# Mutations in a minibinder directed at phycocyanin

The binder covers a patch of phycocyanin from Cyanophyceae where short loops emerge between helices, exposing aromatic rings alongside polar and basic side chains. The 63-residue minibinder meets this surface with its first helix, its fourth helix and the loop preceding the fourth.

Target sequence: MFLKSEDLVNRIKDPSIEGEFLENLASLSRQESFMLINEILGDRNALVRRFGLSLIKKINWNKDELLAFMEKGLLLRHPSEIRYWYEAIAPQLGFELILDLMETYIEKDPDVLQRAWYYLDLMIRSRFENLADRLKLIQTKFREKNGREVWALNQSAIISE

Starting binder: DPIEEIIEKIKNLTPEEKKELKEQFPDVDEFLENYDEEDEKQSEAIDKLFLIVIKILYKRFNQ

In silico complex, binder last:
Amino acid sequence: MFLKSEDLVNRIKDPSIEGEFLENLASLSRQESFMLINEILGDRNALVRRFGLSLIKKINWNKDELLAFMEKGLLLRHPSEIRYWYEAIAPQLGFELILDLMETYIEKDPDVLQRAWYYLDLMIRSRFENLADRLKLIQTKFREKNGREVWALNQSAIISE
Amino acid sequence: DPIEEIIEKIKNLTPEEKKELKEQFPDVDEFLENYDEEDEKQSEAIDKLFLIVIKILYKRFNQ
């Protein structure tokens, strides 16, 4: 019925739209569903992207699909939105694999990481303490390789909030 | 939701930090008053504003 993100913009606030989309996805092959979600996730409209992330949370995905979604979010370079990508994807994928992916960007494209640090650091320190040392090592490598600071708040700023 | 977080962070900036913000984003007050989450052009502006604000806060706690 409606298979394009352009139609979604006009209906984004309709409470029935999520159910209609989930039914539409159920009628598609796995590959078609993956491609449609990727199209929605790449929409120019932030509300449409957010809707796509809500759909991700409602479907079981394999590891490769989740890594592809996570990489798409990183490459969009939206520092104000990347936390919603972590929130949608990490429950199924895990932050261990997200950190593996992000570490490859130290060499590949450090600007991707600079736009992702703030929320990543905040979430790992508050909810995933077991990964804090790993994150510090990745951030240290980033500083050494790129001669750049990591734009995340220091420990005392995080605590005072 | 990003706009609400940014507004709260701006509210908590010192007067000198707010001056620095306005130097880098002169029309910030007008932008915030007229923010329309459905306007595709505003995504780039909100991201730029976000980076300016977190860099200002970063300097406060790392100088």

All structures, and all judgments of whether binding rises, falls or holds, are computed rather than measured. Each round mutates the parent sequence, the best binder so far.

## Round 1: leucine 51 to tryptophan, asparagine 62 to threonine

On the binder's fourth helix, Leu51 packs against target Pro79, Arg115 and Trp151, while Asn62 has no lasting contact. The variant is predicted to perform far worse than the parent sequence and is discarded. Trp51 keeps those partners and adds target Gln114; Thr62 only grazes target Glu149. The indole may be too bulky here, although neither mutation is isolated.

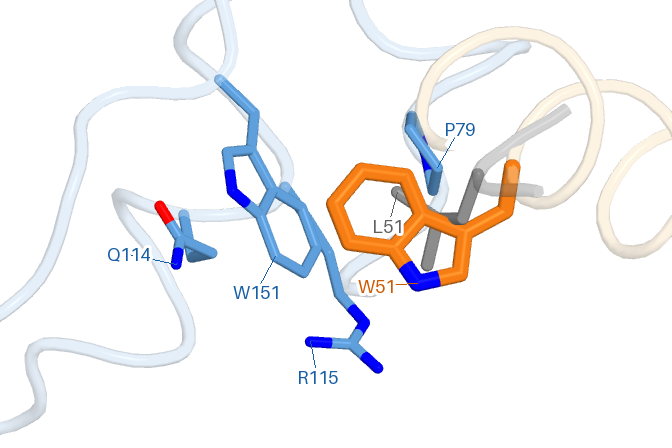
Leucine 51 to tryptophan near target Pro79, Gln114, Arg115 and Trp151, with the old side chain gray, the new one orange and target residues blue. Only one of the repeated predictions is pictured each time, with dashes for its possible hydrogen bonds; the description keeps to bonds found in a majority of the models.

## Round 2: lysine 48 to glutamate

Binder Lys48, also on the fourth helix, makes no persistent target contact. If glutamate is introduced, the computed verdict is essentially no change, and the parent stays. Glu48 finds no partner either, which probably explains why reversing the charge matters so little.

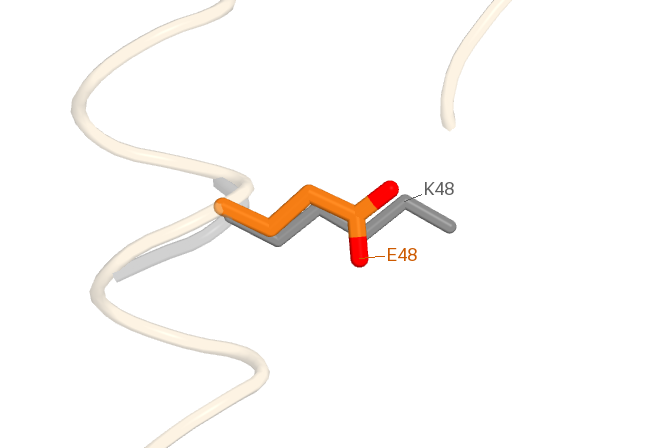
Lysine 48 to glutamate, with no target residue near enough to draw.

## Round 3: phenylalanine 50 to tyrosine, phenylalanine 61 to lysine

Midway along the fourth helix, Phe50 rests against target Pro79, Ser80, Tyr118 and Tyr119. Near its end, Phe61 touches target Ala157 and makes a backbone hydrogen bond to Asn154. The pair likely loses on predicted binding and is dropped. Tyr50 hydrogen-bonds to Tyr119 but leaves Pro79 and Tyr118, while Lys61 merely brushes the target. The hydroxyl may pull the ring from its seat, though either mutation could contribute.

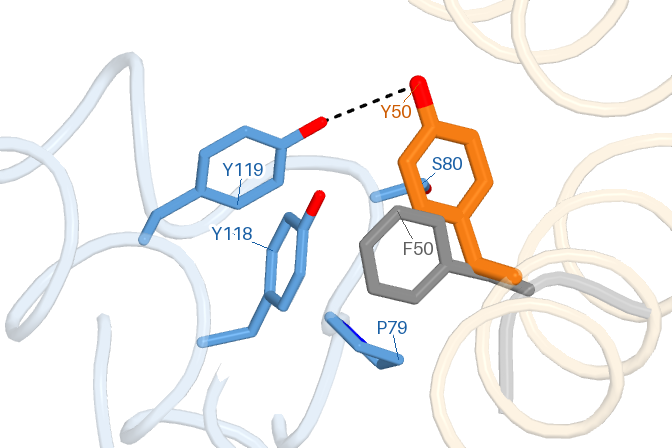
Phenylalanine 50 to tyrosine near target Pro79, Ser80, Tyr118 and Tyr119.

## Round 4: phenylalanine 50 to glutamate

This mutation alone replaces the binder ring lying between target Pro79 and Tyr118. The variant is expected to perform far worse, so Phe50 stays. No reliable bound arrangement emerges. Presumably glutamate both forfeits the aromatic packing and puts a charge where shedding water is costly.

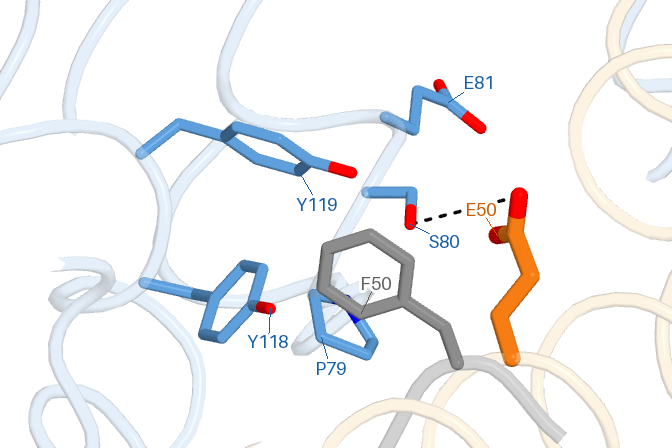
Phenylalanine 50 to glutamate near target Pro79, Ser80, Glu81, Tyr118 and Tyr119.

## Round 5: glutamate 37 to lysine, leucine 51 to tryptophan

Glu37, in the binder loop, forms a salt bridge with target Lys13 and touches Leu47; binder Leu51 contacts target Pro79, Arg115 and Trp151. With both mutations, the predicted verdict is impairment, and neither is kept. Lys37 loses the bridge, Trp51 again reaches Gln114, and binder Asp47 loses its hydrogen bond to target His78. Charge repulsion and crowding are both plausible causes.

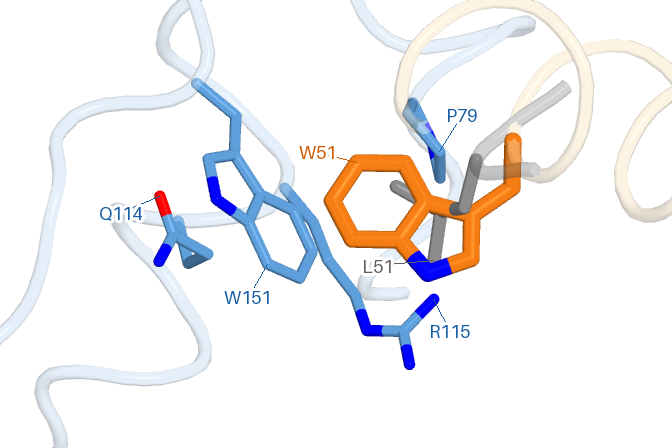
Leucine 51 to tryptophan near target Pro79, Gln114, Arg115 and Trp151.

## Round 6: aspartate 1 to glycine

The binder's N-terminal Asp1 only skims target Arg50 and Tyr84. Against the parent sequence, glycine likely ties on predicted binding and is not adopted. Gly1 still grazes Tyr84, suggesting that the carboxylate contributes little here.

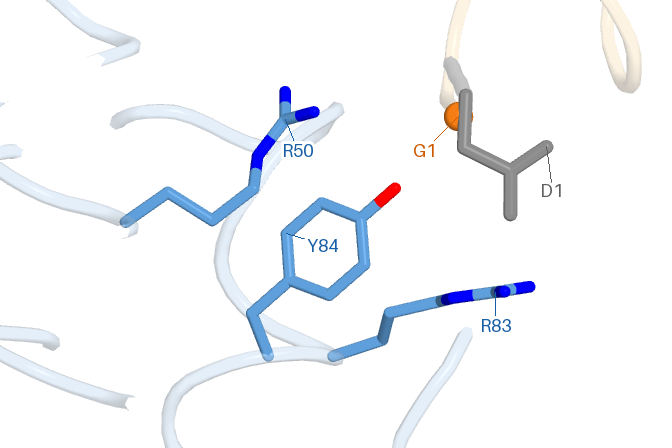
Aspartate 1 to glycine near target Arg50, Arg83 and Tyr84.

## Round 7: phenylalanine 61 to lysine

Binder Phe61 lies against target Ala157, its backbone bonded to Asn154. The lysine variant is predicted to perform on par with the parent, which stands. Lys61 packs against target Leu153 instead, perhaps compensating through its aliphatic stem. This tolerance points to Tyr50 as the main liability in round 3.

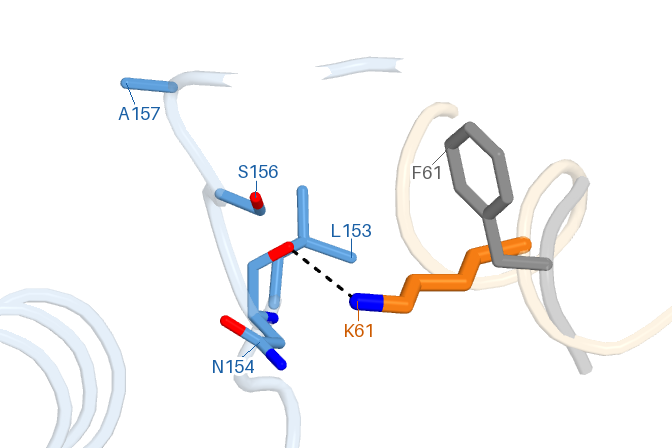
Phenylalanine 61 to lysine near target Leu153, Asn154, Ser156 and Ala157.

## Round 8: glutamate 5 to tryptophan, lysine 9 to leucine

On the binder's first helix, Glu5 forms a salt bridge with target Arg83 and a hydrogen bond with Tyr119, while Lys9 packs and hydrogen-bonds against Tyr118. The computed verdict is improvement, and this variant becomes the parent sequence. Trp5 lies against Arg83 and Tyr84, and Leu9 reaches target Leu153. Elsewhere, binder Glu37 pairs with target Arg50. Added nonpolar contact may outweigh the lost polar bonds, but the credit cannot be divided.

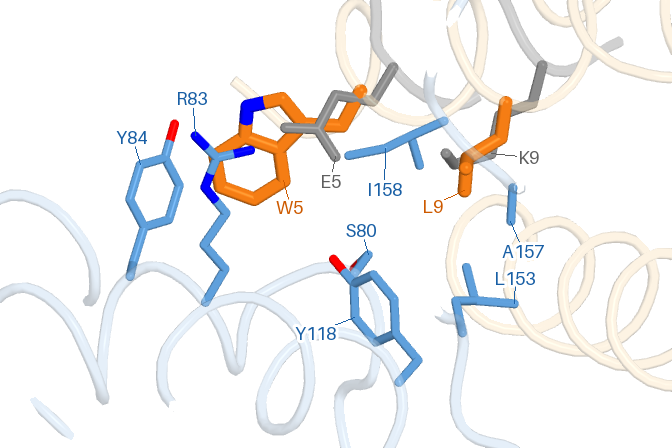
Glutamate 5 to tryptophan and lysine 9 to leucine near target Arg83, Tyr84, Tyr118 and Leu153.

## Round 9: lysine 55 to glutamate, tyrosine 58 to lysine

Both fourth-helix residues lean on target Trp151, and Tyr58 also covers Glu149 and Val150. The pair likely loses heavily on predicted binding and is discarded. Glu55 has no steady partner, and Lys58 retains only Trp151. Uncovering this target loop probably accounts for the loss, with each mutation's share unknown.

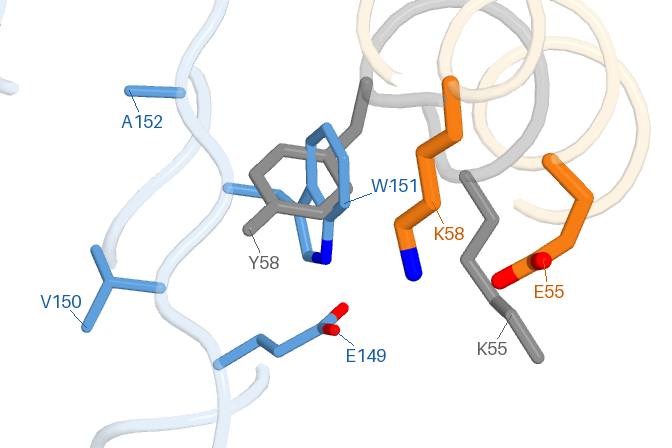
Lysine 55 to glutamate and tyrosine 58 to lysine near target Glu149, Val150 and Trp151.

## Round 10: aspartate 1 to serine, phenylalanine 61 to methionine

In the present parent, Asp1 makes a backbone hydrogen bond to target Tyr84, and Phe61 touches target Ser156 and Ala157. The variant is predicted to perform better and is carried forward. Ser1 preserves the bond, Met61 settles against target Leu153 and Asn154, and binder Leu57 gains Ala157. Flexible methionine may fit this edge better, although serine's contribution is not separated.

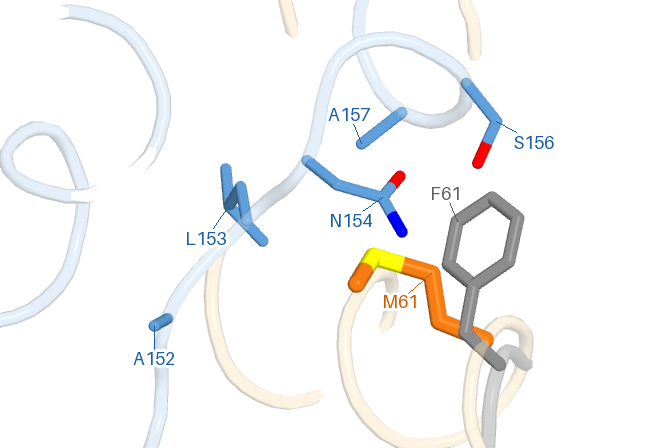
Phenylalanine 61 to methionine near target Leu153, Asn154, Ser156 and Ala157.

## Round 11: glutamate 37 to proline

Binder Glu37 touches target Leu47 and forms a salt bridge with Arg50. If proline is introduced, the expected verdict is impairment, so the parent is retained. Pro37 keeps only the Leu47 contact, and binder Leu9 and Asn12 slip from target Leu153 and Ile158. In this background, nothing appears to replace the lost bridge.

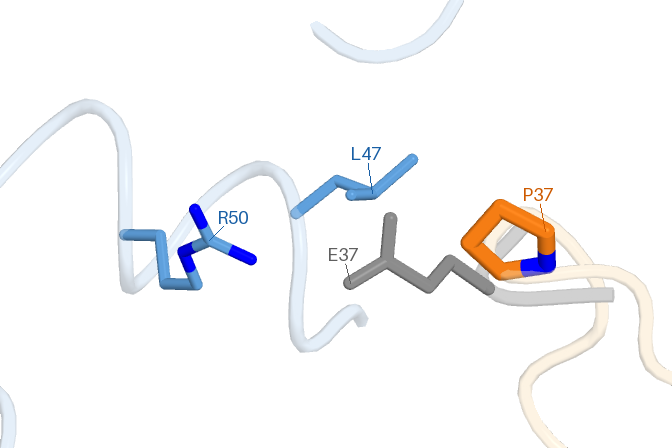
Glutamate 37 to proline near target Leu47 and Arg50.

## Round 12: isoleucine 46 to leucine

Ile46, early in the binder's fourth helix, rests on target Ser80. Leucine likely ties on predicted binding, leaving the parent unchanged. Leu46 makes the same contact, suggesting that either isomer supplies enough nonpolar surface.

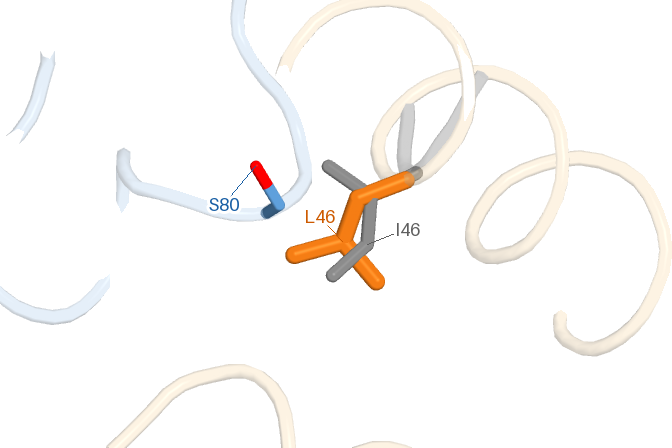
Isoleucine 46 to leucine beside target Ser80.

## Round 13: tryptophan 5 to aspartate, isoleucine 46 to leucine

Binder Trp5 packs against target Arg83 and Tyr84, and binder Ile46 against target Ser80. The variant is predicted to outperform the parent sequence and replaces it. Asp5 forms a salt bridge with Arg83 and both touches and hydrogen-bonds to Tyr84; Leu46 stays on Ser80. Since leucine alone was neutral, aspartate probably drives the gain, its short carboxylate engaging both target side chains.

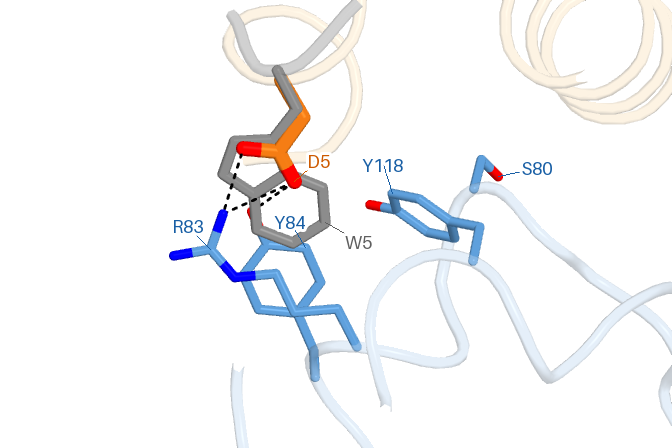
Tryptophan 5 to aspartate near target Ser80, Arg83, Tyr84 and Tyr118.

## Round 14: glutamate 8 to glutamine

Glu8, on the binder's first helix, has no consistent target partner. With glutamine, the computed verdict is little or no change, and the mutation is not kept. Gln8 is equally unengaged, so the charge here seems unimportant.

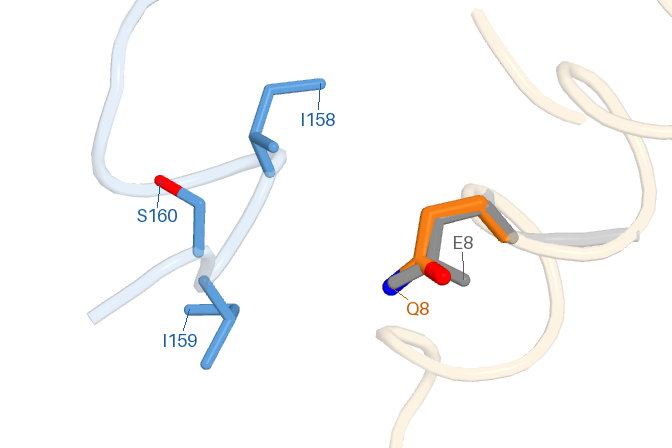
Glutamate 8 to glutamine near target Ile158, Ile159 and Ser160.

## Round 15: serine 43 to tyrosine, aspartate 47 to methionine

On the fourth helix, Ser43 lightly contacts target Ala46, Arg49 and Glu81. Binder Asp47 packs against target His78 and Pro79 and hydrogen-bonds to His78 and Ser80, including the latter's backbone. The pair likely loses by a wide margin on predicted binding and is dropped. The binder can no longer be placed with confidence. Methionine cannot reproduce that hydrogen-bond network, and tyrosine may crowd its neighbors; either could be responsible.

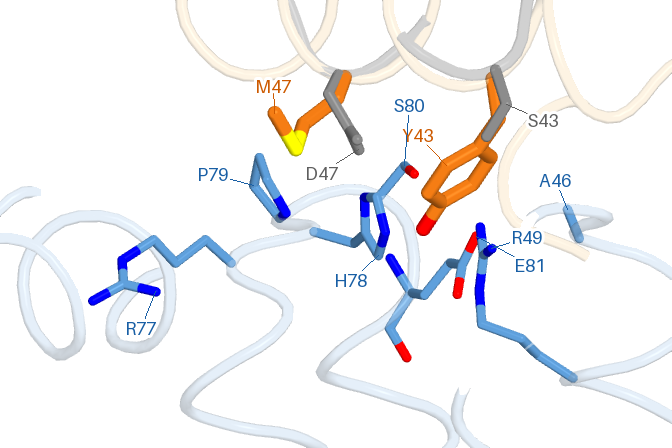
Serine 43 to tyrosine and aspartate 47 to methionine, overlaid on the parent's pose, near target Arg49, His78, Pro79 and Ser80.

## Round 16: proline 2 to tyrosine, phenylalanine 50 to tyrosine

Pro2 begins the binder's first helix against target Ser80 and Tyr84, while binder Phe50 touches target Pro79, Ser80 and Tyr118. The variant is expected to perform far worse and is discarded. The binder shifts: Tyr2 reaches target Tyr118 and Tyr119, Tyr50 hydrogen-bonds to the target's Trp151 backbone, and binder Asp5 loses its bonds to Arg83 and Tyr84. The larger side chains may together displace the first helix.

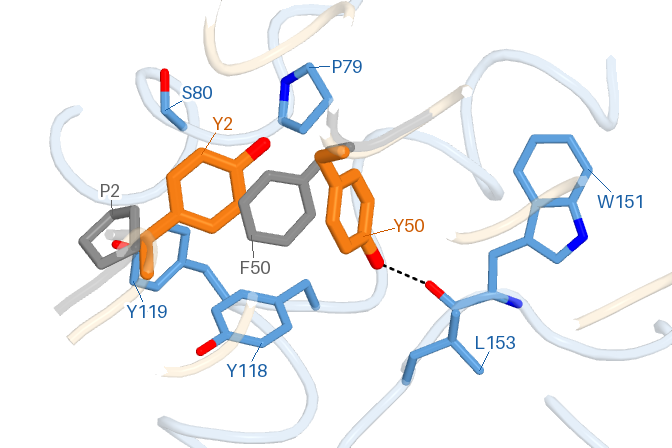
Proline 2 to tyrosine and phenylalanine 50 to tyrosine, with the parent overlaid on the new pose, near target Pro79, Ser80, Tyr118 and Trp151.

## Round 17: lysine 55 to arginine

Binder Lys55 lies along target Trp151. If arginine is introduced, the predicted verdict is about the same binding, and lysine remains. Arg55 keeps the contact, presumably because either long, cationic side chain suits an indole ring.

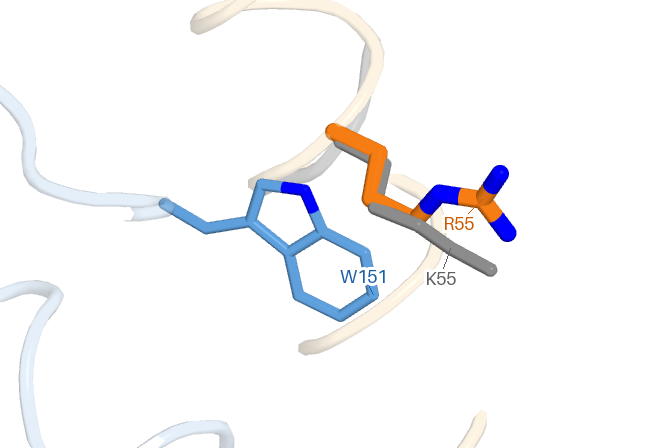
Lysine 55 to arginine beside target Trp151.

## Round 18: glutamate 37 to proline

In the binder loop, Glu37 still touches target Leu47 and pairs with Arg50. Against this parent sequence, proline likely wins on predicted binding and is adopted. Pro37 gives up the salt bridge but keeps Leu47 and gains a main-chain hydrogen bond with target Ala46, while binder Glu38 packs and hydrogen-bonds against target Asn45. These contacts, not gained in round 11, may repay the loss. The parent now carries Asp5 and Leu46, though the contacts do not show how those alter the loop's response.

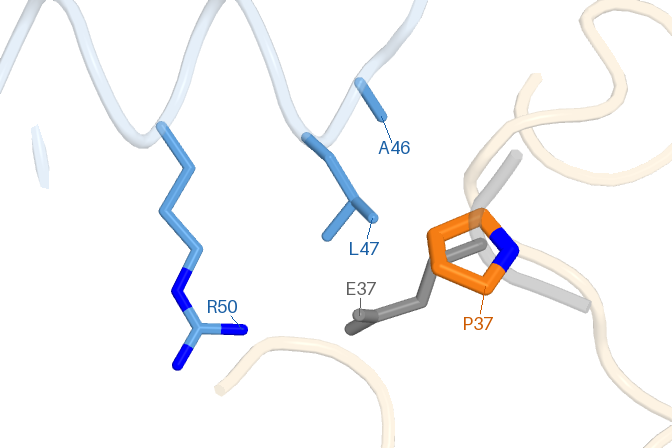
Glutamate 37 to proline near target Ala46, Leu47 and Arg50.

## The resulting binder

The best design carries Ser1, Asp5, Leu9, Pro37, Leu46 and Met61. It is predicted to bind far better than the starting sequence, with a confidently modelled interface.

Final binder: SPIEDIIELIKNLTPEEKKELKEQFPDVDEFLENYDPEDEKQSEALDKLFLIVIKILYKRMNQ

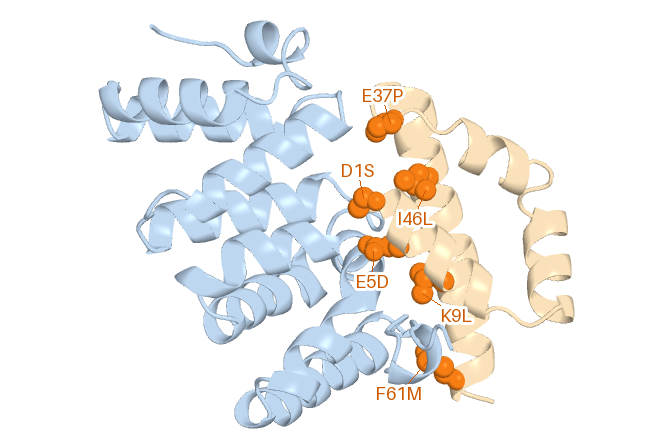
The final complex, with the target pale blue, the binder pale orange and side chains that differ from the start as orange spheres.

## What the target asks of a binder

The predictions favor a fourth helix that keeps phenylalanine at position 50, against target Pro79, Ser80 and Tyr118, and aspartate at 47, bonded to target His78 and Ser80. They also favor leucine at 51 and cover for target Trp151 from Ile54, a long basic residue at 55 and Tyr58. Support for positions 47, 51, 55 and 58 comes largely from paired mutations, and Ile54 is unvaried.

At the edges, the predictions favor Pro2 and a short acid at 5, facing target Tyr84 and Arg83. Met61 accompanies a gain, although that position tolerates varied side chains. Proline suits position 37 only in the background where the loop also bonds to target Ala46 and Asn45. Binder positions 1, 8, 46 and 48 appear indifferent to the substitutions tried singly.

The changes to avoid, by these predictions, are an acid or added hydroxyl at 50, extra bulk at 51, and combinations that uncover the target's Trp151 loop or remove the binder's hydrogen bonds to His78 and Ser80.